# Single mutations in a minibinder against a hemerythrin-like protein

The starting design was a 63-residue minibinder whose two helices, joined by a short loop, lay against a mostly helical surface of a hemerythrin-like domain-containing protein from Gammaproteobacteria.

Target sequence: MSEQHPVLAPADIPSIAVGSMNDTHHQEVALVNTLGALLLQARDGNPDPDAIGRALDEWVSHTEAHFERENRLMQEHGFPPYPVHAQEHTSALDNLHRIQAGWHDRHDPDELGDYVFNTWPQWFQMHVNSMDNVTAQFLSNFVD

Starting binder sequence: NFEEKAEKRADEMAKKFKRMLEEMLEAGVIDEEQYKKKYKEFKPFLKRFLKKLKKKEKEKKKQ

Structure prediction before any mutation:
């Protein structure tokens, strides 16, 4: 582990209009980068499946809380396209839960690694720069 | 293929995002000018994002 390869660099996290949403996004990326480092360690011949499982579980728990708060804020303030945004959260969380269950069942670092290093960061950056961006602009009229 | 899957995911996100903006416009929380601006700002991001993915995939193949 002499080189660091984050899943997503903090500087590449899109900035949006609500500070607490930005904080939550930075916290999530930090969790994912920790998981990513453990996966690279395993690839390099030093697997720690228990640490990977704990990091994955922590990330899933964070994501559940993350989406719950955003959904609640959207509902509280009457965000008109709440159903579209909430459905995207549901789809993303369903995928994450499947990956989590698959890891605990199979301990396959290639499957988890593909999701962590390719699928998730692509989705995250697009989602934050689209749905979260306009949601945060709307919410900033009420909560900031 | 990696690039093809990434482009499909980006297209799906763009469609969902446009739908959100249309609902905001219909509800009156944004006007036509704001609608056009928000979608116009998203398109350059999507182009840059796909270019970064193409570059990242090219570097991976060289390793």
């Amino acid at each position: 582990m002499s080189e660091q390869h984050p899943v997503l660099a903090p500087a590449d996290i899109p900035s949006i209009a609500v500070g607490s949403m930005n904080d939550t996004h930075h916290q999530e990326v930090a969790l994912v980068n920790t998981l990513g480092a453990l996966l690279l360690q395993a690839r390099d011949g030093n697997p720690d499946p228990d640490a990977i499982g704990r990091a994955l579980d922590e990330w899933v728990s964070h994501t559940e809380a993350h989406f719950e708060r955003e959904n609640r804020l959207m509902q509280e303030h009457g965000f008109p396209p709440y159903p579209v945004h909430a459905q995207e959260h549901t789809s993303a969380l369903d995928n994450l839960h499947r990956i989590q269950a698959g890891w605990h069942d199979r301990h396959d670092p290639d499957e988890l690694g593909d999701y962590v290093f390719n699928t998730w960061p692509q989705w995250f950056q697009m989602h934050v720069n689209s749905m979260d961006n306009v949601t945060a602009q709307f919410l900033s009229n009420f909560v900031d | 293929n990696f690039e093809e899957k990434a482009e499909k995911r980006a297209d799906e996100m763009a469609k969902k995002f446009k739908r959100m903006l249309e609902e905001m416009l219909e509800a009156g929380v944004i006007d036509e000018e704001q609608y056009k601006k928000k979608y116009k700002e998203f398109k350059p991001f999507l182009k840059r994002f796909l270019k970064k993915l193409k570059k990242k995939e090219k570097e991976k193949k060289k390793q």

Binder helix 1 ran from target Q122, past M126 and M131, to a nonpolar patch around F79, P81 and V134. The binder's loop rested near target P80, and helix 2 returned along target Q137, S130, N129 and Q122. All structures and binding outcomes described here were computed, not measured. Each variant was made from, and compared with, the best design so far, termed the incumbent.

## 1. M20I

M20I replaced a helix 1 methionine that lay against target F79, P81, V84 and M131. The binder with M20I was predicted to be a weaker hit than the incumbent. Isoleucine kept P81 and M131 and reached V134 but lost F79 and V84, while binder K56 gained a hydrogen bond to the target F117 backbone. The shorter, β-branched side chain probably filled the patch less well.

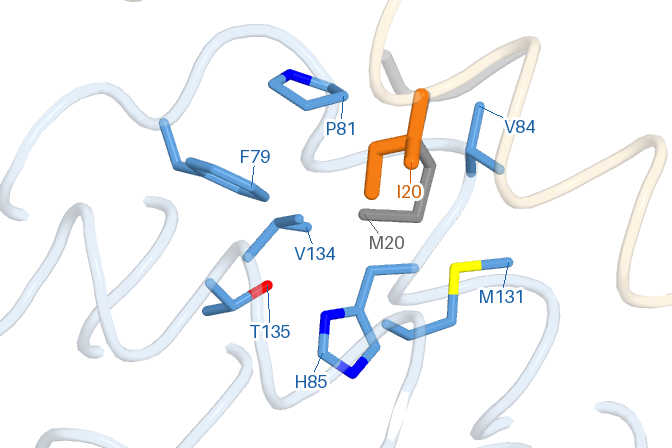
M20I near target F79, P81, M131 and V134, with the old side chain in gray, the new one in orange and target residues in blue. Dashes in these pictures mark polar contacts in a single prediction; the text counts only contacts that most of the models share.

## 2. F45N

In helix 2, F45N exchanged a ring touching target M126 and N129 for a small amide. Against the incumbent, this variant was predicted to bind far more weakly. The complex could not be modelled reliably, leaving its contacts unknown. Loss of nonpolar surface beside the target helix was a plausible cause.

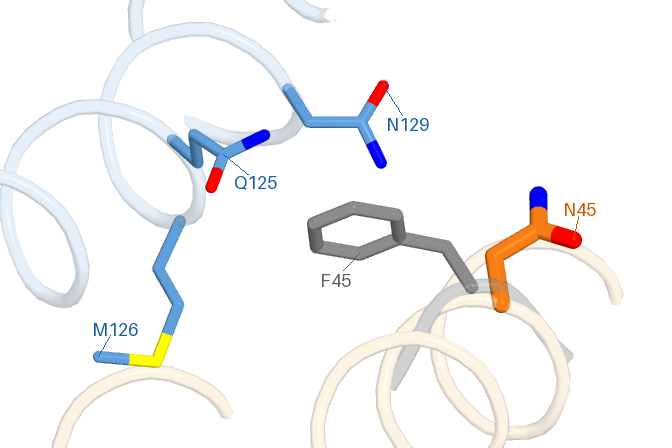
F45N beside target Q125, M126 and N129.

## 3. V29W

V29W enlarged the binder loop residue that rested on target P80 and F138. Relative to the incumbent, V29W was expected to bind worse. Tryptophan touched the same residues, so the contacts did not explain the decline. Its bulk may have been awkward in the short turn.

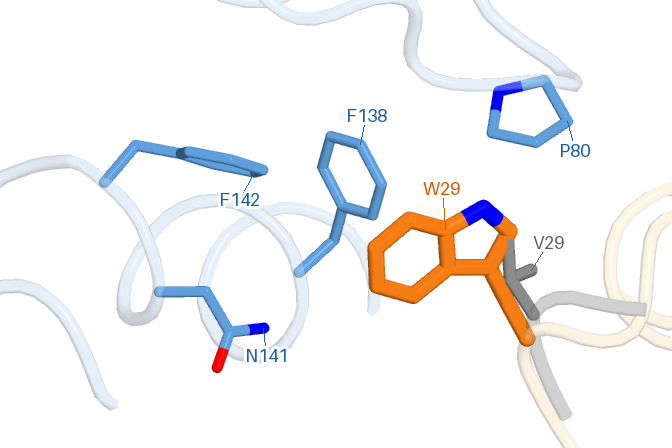
V29W with target P80, F138, N141 and F142.

## 4. M24F

M24F put a ring in place of the helix 1 methionine that met target F79, P81 and V134. In the prediction, the mutation left the binder holding the target far less tightly. No dependable binding arrangement emerged. This site may need a flexible chain that can adapt to the target loop in a way a rigid ring cannot.

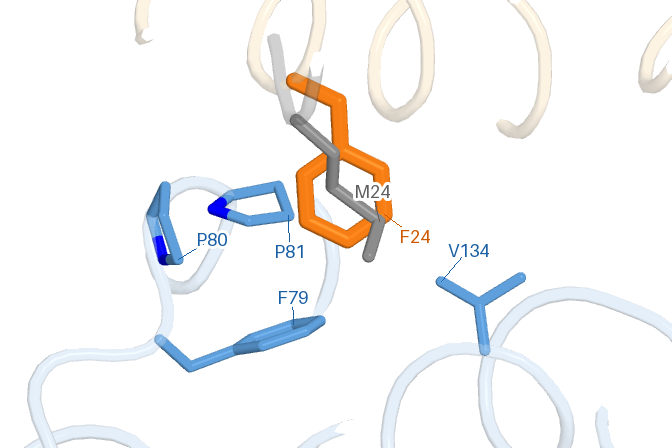
M24F near target F79, P80, P81 and V134.

## 5. K38Y

K38Y replaced the helix 2 lysine that hydrogen-bonded to target Q137. The resulting binder was computed to be a much weaker hit than the incumbent. Its placement on the target was too uncertain to assign contacts. Tyrosine probably could not reproduce the flexible reach of lysine toward Q137.

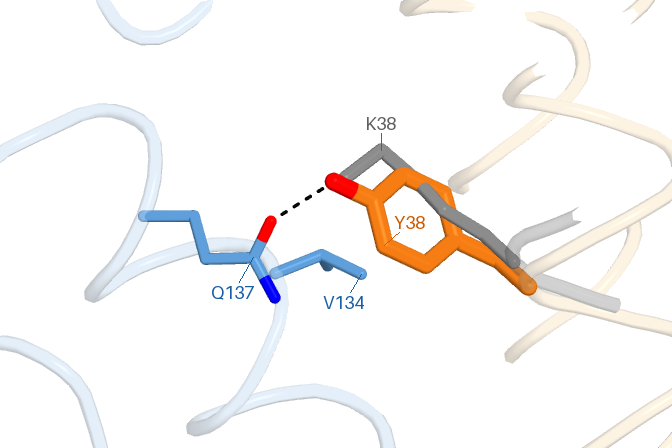
K38Y beside target V134 and Q137.

## 6. F45Y

F45Y added a hydroxyl to the binder ring lying against target M126 and N129. Compared with the incumbent, the variant was predicted to bind far more weakly. Y45 touched and hydrogen-bonded to N129 but left M126, while binder F42 gained target M126 and binder M13 gained target E88. These changes suggested that, in this design, accommodating the hydroxyl shifted the binder unfavorably.

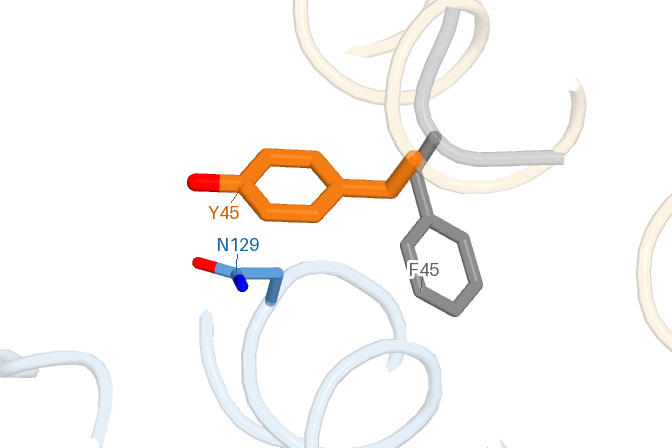
F45Y beside target N129, with the old binder superimposed on the new pose.

## 7. F17A

F17A removed the helix 1 ring that covered target S130 and V134. Relative to the incumbent, predicted binding was far worse. Alanine only grazed target S130 and M131. Binder F2, M13 and K16 gained packing against target Q122, M131 and E88, respectively, but binder F45 lost target M126. The truncation probably left a central gap that these adjustments could not offset.

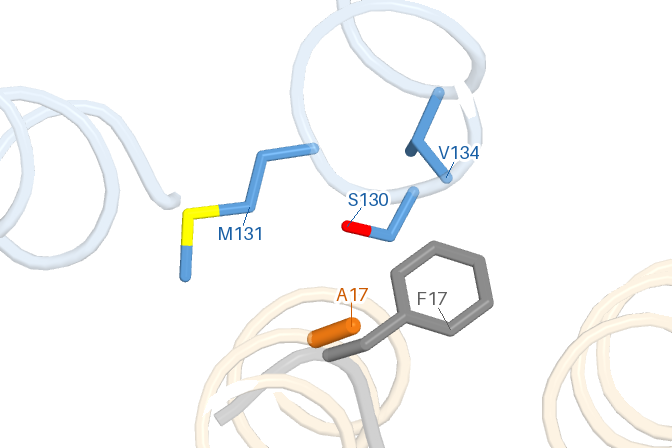
F17A with target S130, M131 and V134.

## 8. F45E

F45E introduced a negative charge where the binder's phenylalanine met target M126 and N129. The mutation was expected to leave the binder much less tightly bound. Modelling yielded no trustworthy pose. As with asparagine, the ring's broad surface was gone, and partly burying a carboxylate may have added a further cost.

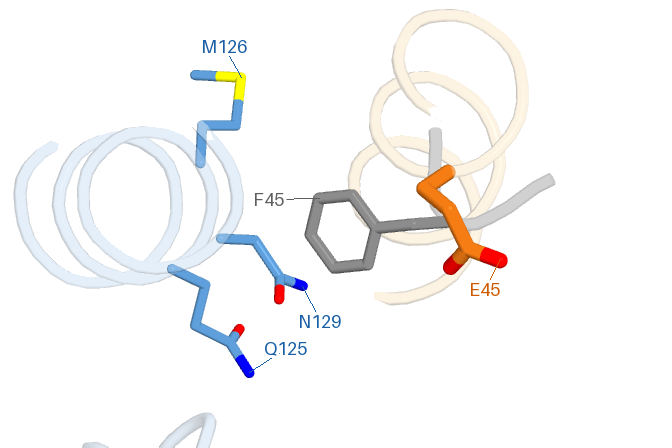
F45E near target Q125, M126 and N129.

## 9. K16G

K16G removed a helix 1 side chain that formed a salt bridge with target E88 and leaned on M131. The binder with K16G was predicted to be a far weaker hit than the incumbent. Its bound position could not be established. Both the missing charge pair and the low helix propensity of glycine could have contributed, and this variant did not separate them.

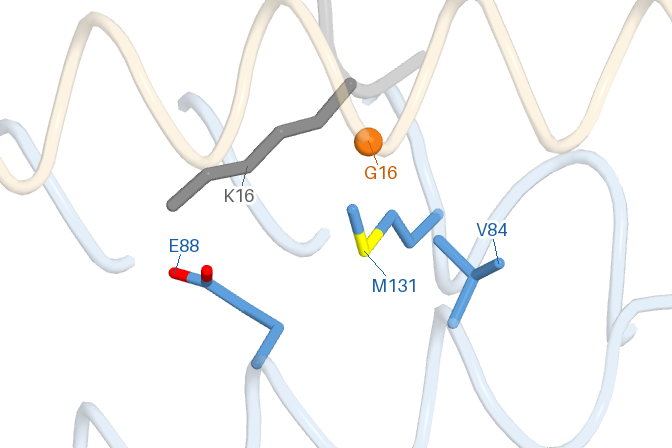
K16G with target V84, E88 and M131.

## 10. M20F

M20F placed a ring at the binder position where methionine touched target F79, P81, V84 and M131. Against the incumbent, this variant was predicted to bind more tightly, and it replaced the starting design as incumbent. F20 kept F79, P81 and M131, gave up V84, and added H85 and V134. Target M131 gained contact with binder F17 and lost it with K16, while binder R9 gained packing and a hydrogen bond with target T119. The ring probably filled the nonpolar patch more completely than methionine or isoleucine.

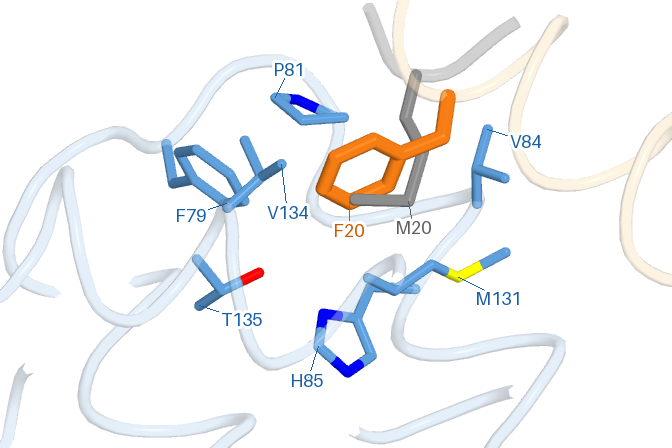
M20F among target F79, P81, H85, M131 and V134.

## 11. F49W

On the M20F background, F49W enlarged a helix 2 ring that lay across target Q122, Q125 and M126. Relative to the incumbent, F49W was expected to bind far worse. Tryptophan kept Q122 and M126 but lost Q125, and binder R9 lost its links to target T119 and Q122. Binder V29 and K52 gained contact with target F138 and Q122, respectively, and binder K56 formed a salt bridge with target D114. The larger indole may have pushed the binder into a poorer fit.

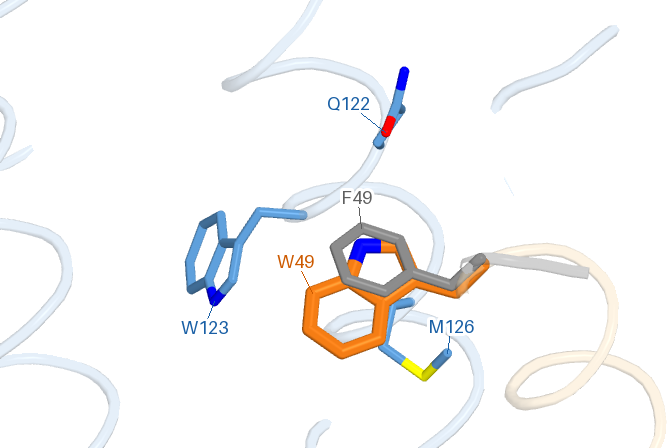
F49W near target Q122, W123 and M126, with the old binder superimposed on the new pose.

## 12. A6L

A6L lengthened a residue early in helix 1 that scarcely reached target Q122. In the prediction, it left the binder holding the target far more tightly, and A6L/M20F became the incumbent. Leucine settled against Q122, and binder R19 gained contact with target V84. Leucine probably filled spare room beside the glutamine, whose methylene groups offer a packing surface despite its polar tip.

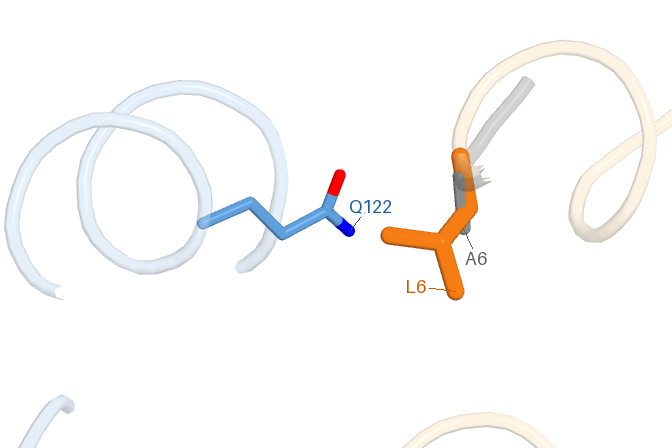
A6L beside target Q122.

## 13. E23A

E23A shortened a helix 1 glutamate that rested on target P81. The binder with E23A was predicted to be a hit comparable to the incumbent, and the mutation was not retained. Alanine still touched P81, although binder R19 lost target V84. The proline contact apparently needed only the base of the side chain.

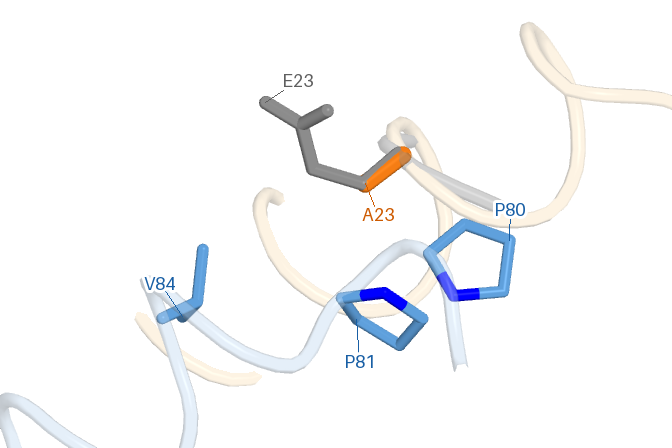
E23A with target P80, P81 and V84.

## 14. F45Y

F45Y was next made in A6L/M20F, where binder F45 lay against target N129 alone. Variant and incumbent were predicted to bind about equally, and phenylalanine was kept. Y45 maintained the packing and hydrogen-bonded to target N129 and the Q125 backbone, perhaps only repaying the cost of taking its hydroxyl out of water. Unlike in variant 6, the ring had no M126 contact to lose, which may explain the different outcome.

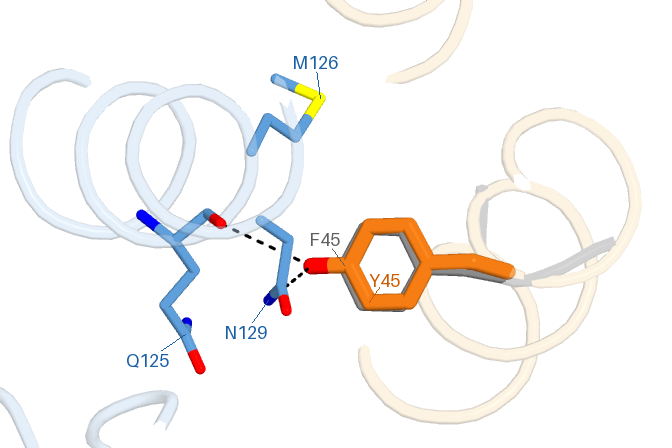
F45Y near target Q125, M126 and N129.

## 15. R9D

R9D reversed the charge of a helix 1 residue that touched target T119 and hydrogen-bonded to T119 and Q122. Relative to the incumbent, R9D was expected to bind about the same, and it was not carried forward. Aspartate merely brushed target M126, and binder R19 lost target V84. The arginine's hydrogen bonds seemed to add little, possibly because water competed for them.

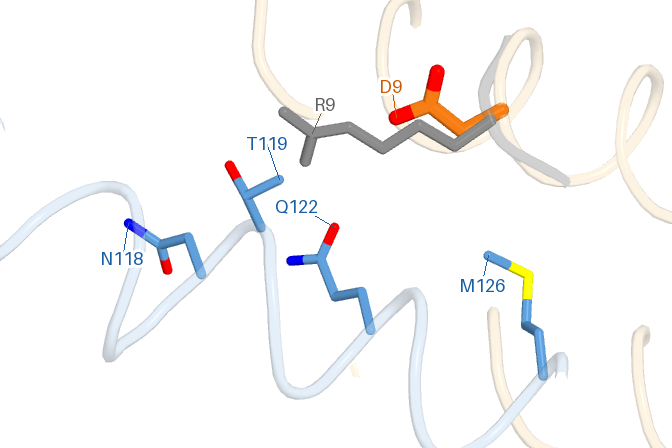
R9D with target N118, T119, Q122 and M126.

## 16. K60R

K60R altered a residue near the end of helix 2 that had no consistent contact with the target. As modelled, it left the binder about as tightly bound, and the incumbent stood. Arginine likewise found no lasting partner, and binder R19 lost target V84. Conserving the charge at a site away from the interface presumably changed little.

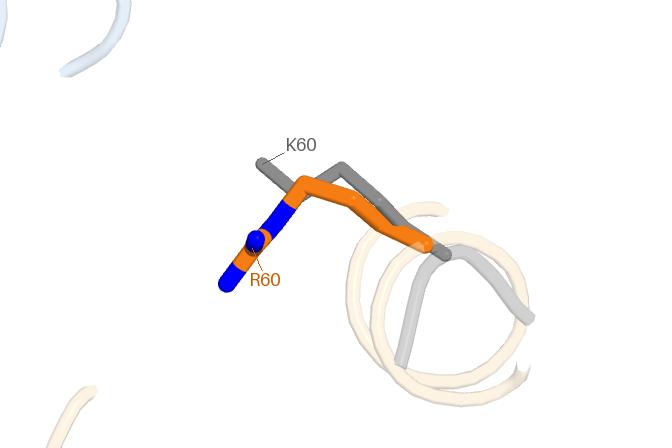
K60R, with no target residue near enough to be drawn.

## 17. R9N

R9N substituted a short, neutral amide for the binder arginine that hydrogen-bonded to target T119 and Q122. This binder was computed to be a hit comparable to the incumbent, which was kept. Asparagine made only glancing contact with target M126, and binder K16 lost its packing against target E88. Together with R9D, this suggested that neither length nor positive charge was essential here.

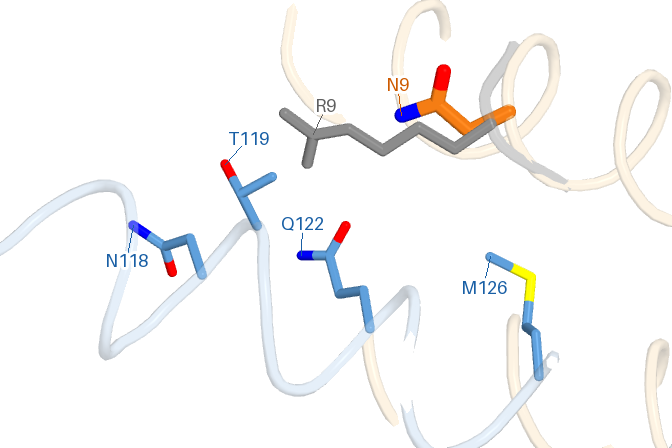
R9N near target N118, T119, Q122 and M126.

## Final design and target preferences

The best design was A6L/M20F, which had a confidently modelled interface and was predicted to bind far better than the starting design.

Final binder sequence: NFEEKLEKRADEMAKKFKRFLEEMLEAGVIDEEQYKKKYKEFKPFLKRFLKKLKKKEKEKKKQ

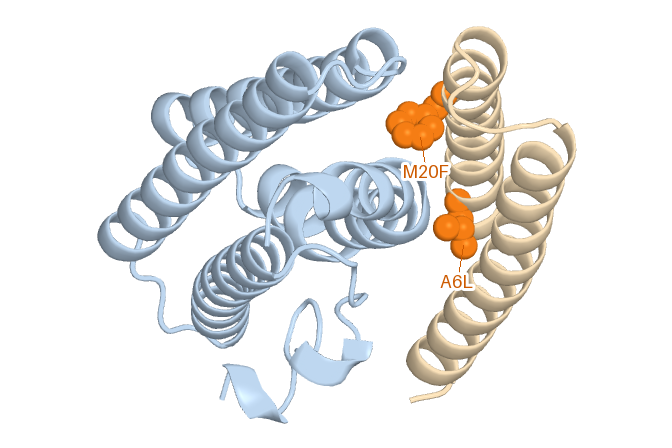
The final complex, with the target in pale blue, the binder in pale orange and the A6L/M20F side chains as orange spheres.

The predictions favored well-fitted nonpolar side chains at both ends of the interface: leucine at binder position 6 against target Q122, and phenylalanine at position 20 against target F79, P81, H85, M131 and V134. Between them, they favored keeping binder F17 over target S130, M131 and V134, and binder F49 across target Q122, Q125 and M126. Position 45 was best left aromatic, with phenylalanine the safer choice because tyrosine was tolerated only in A6L/M20F.

Among polar binder residues, the predictions supported keeping K16 opposite target E88 and K38 opposite target Q137, although each was tested with only one drastic replacement. Positions 9, 23 and 60 accepted the mutations tried in the final background, and extra hydrogen bonds did not by themselves improve predicted binding.

The models disfavored β-branched isoleucine at binder position 20, truncation at 16 or 17, and asparagine or glutamate at 45. They also disfavored added bulk where packing was already established at M24, V29 and F49. Larger side chains helped only at positions 6 and 20, where the target appeared to leave room for them.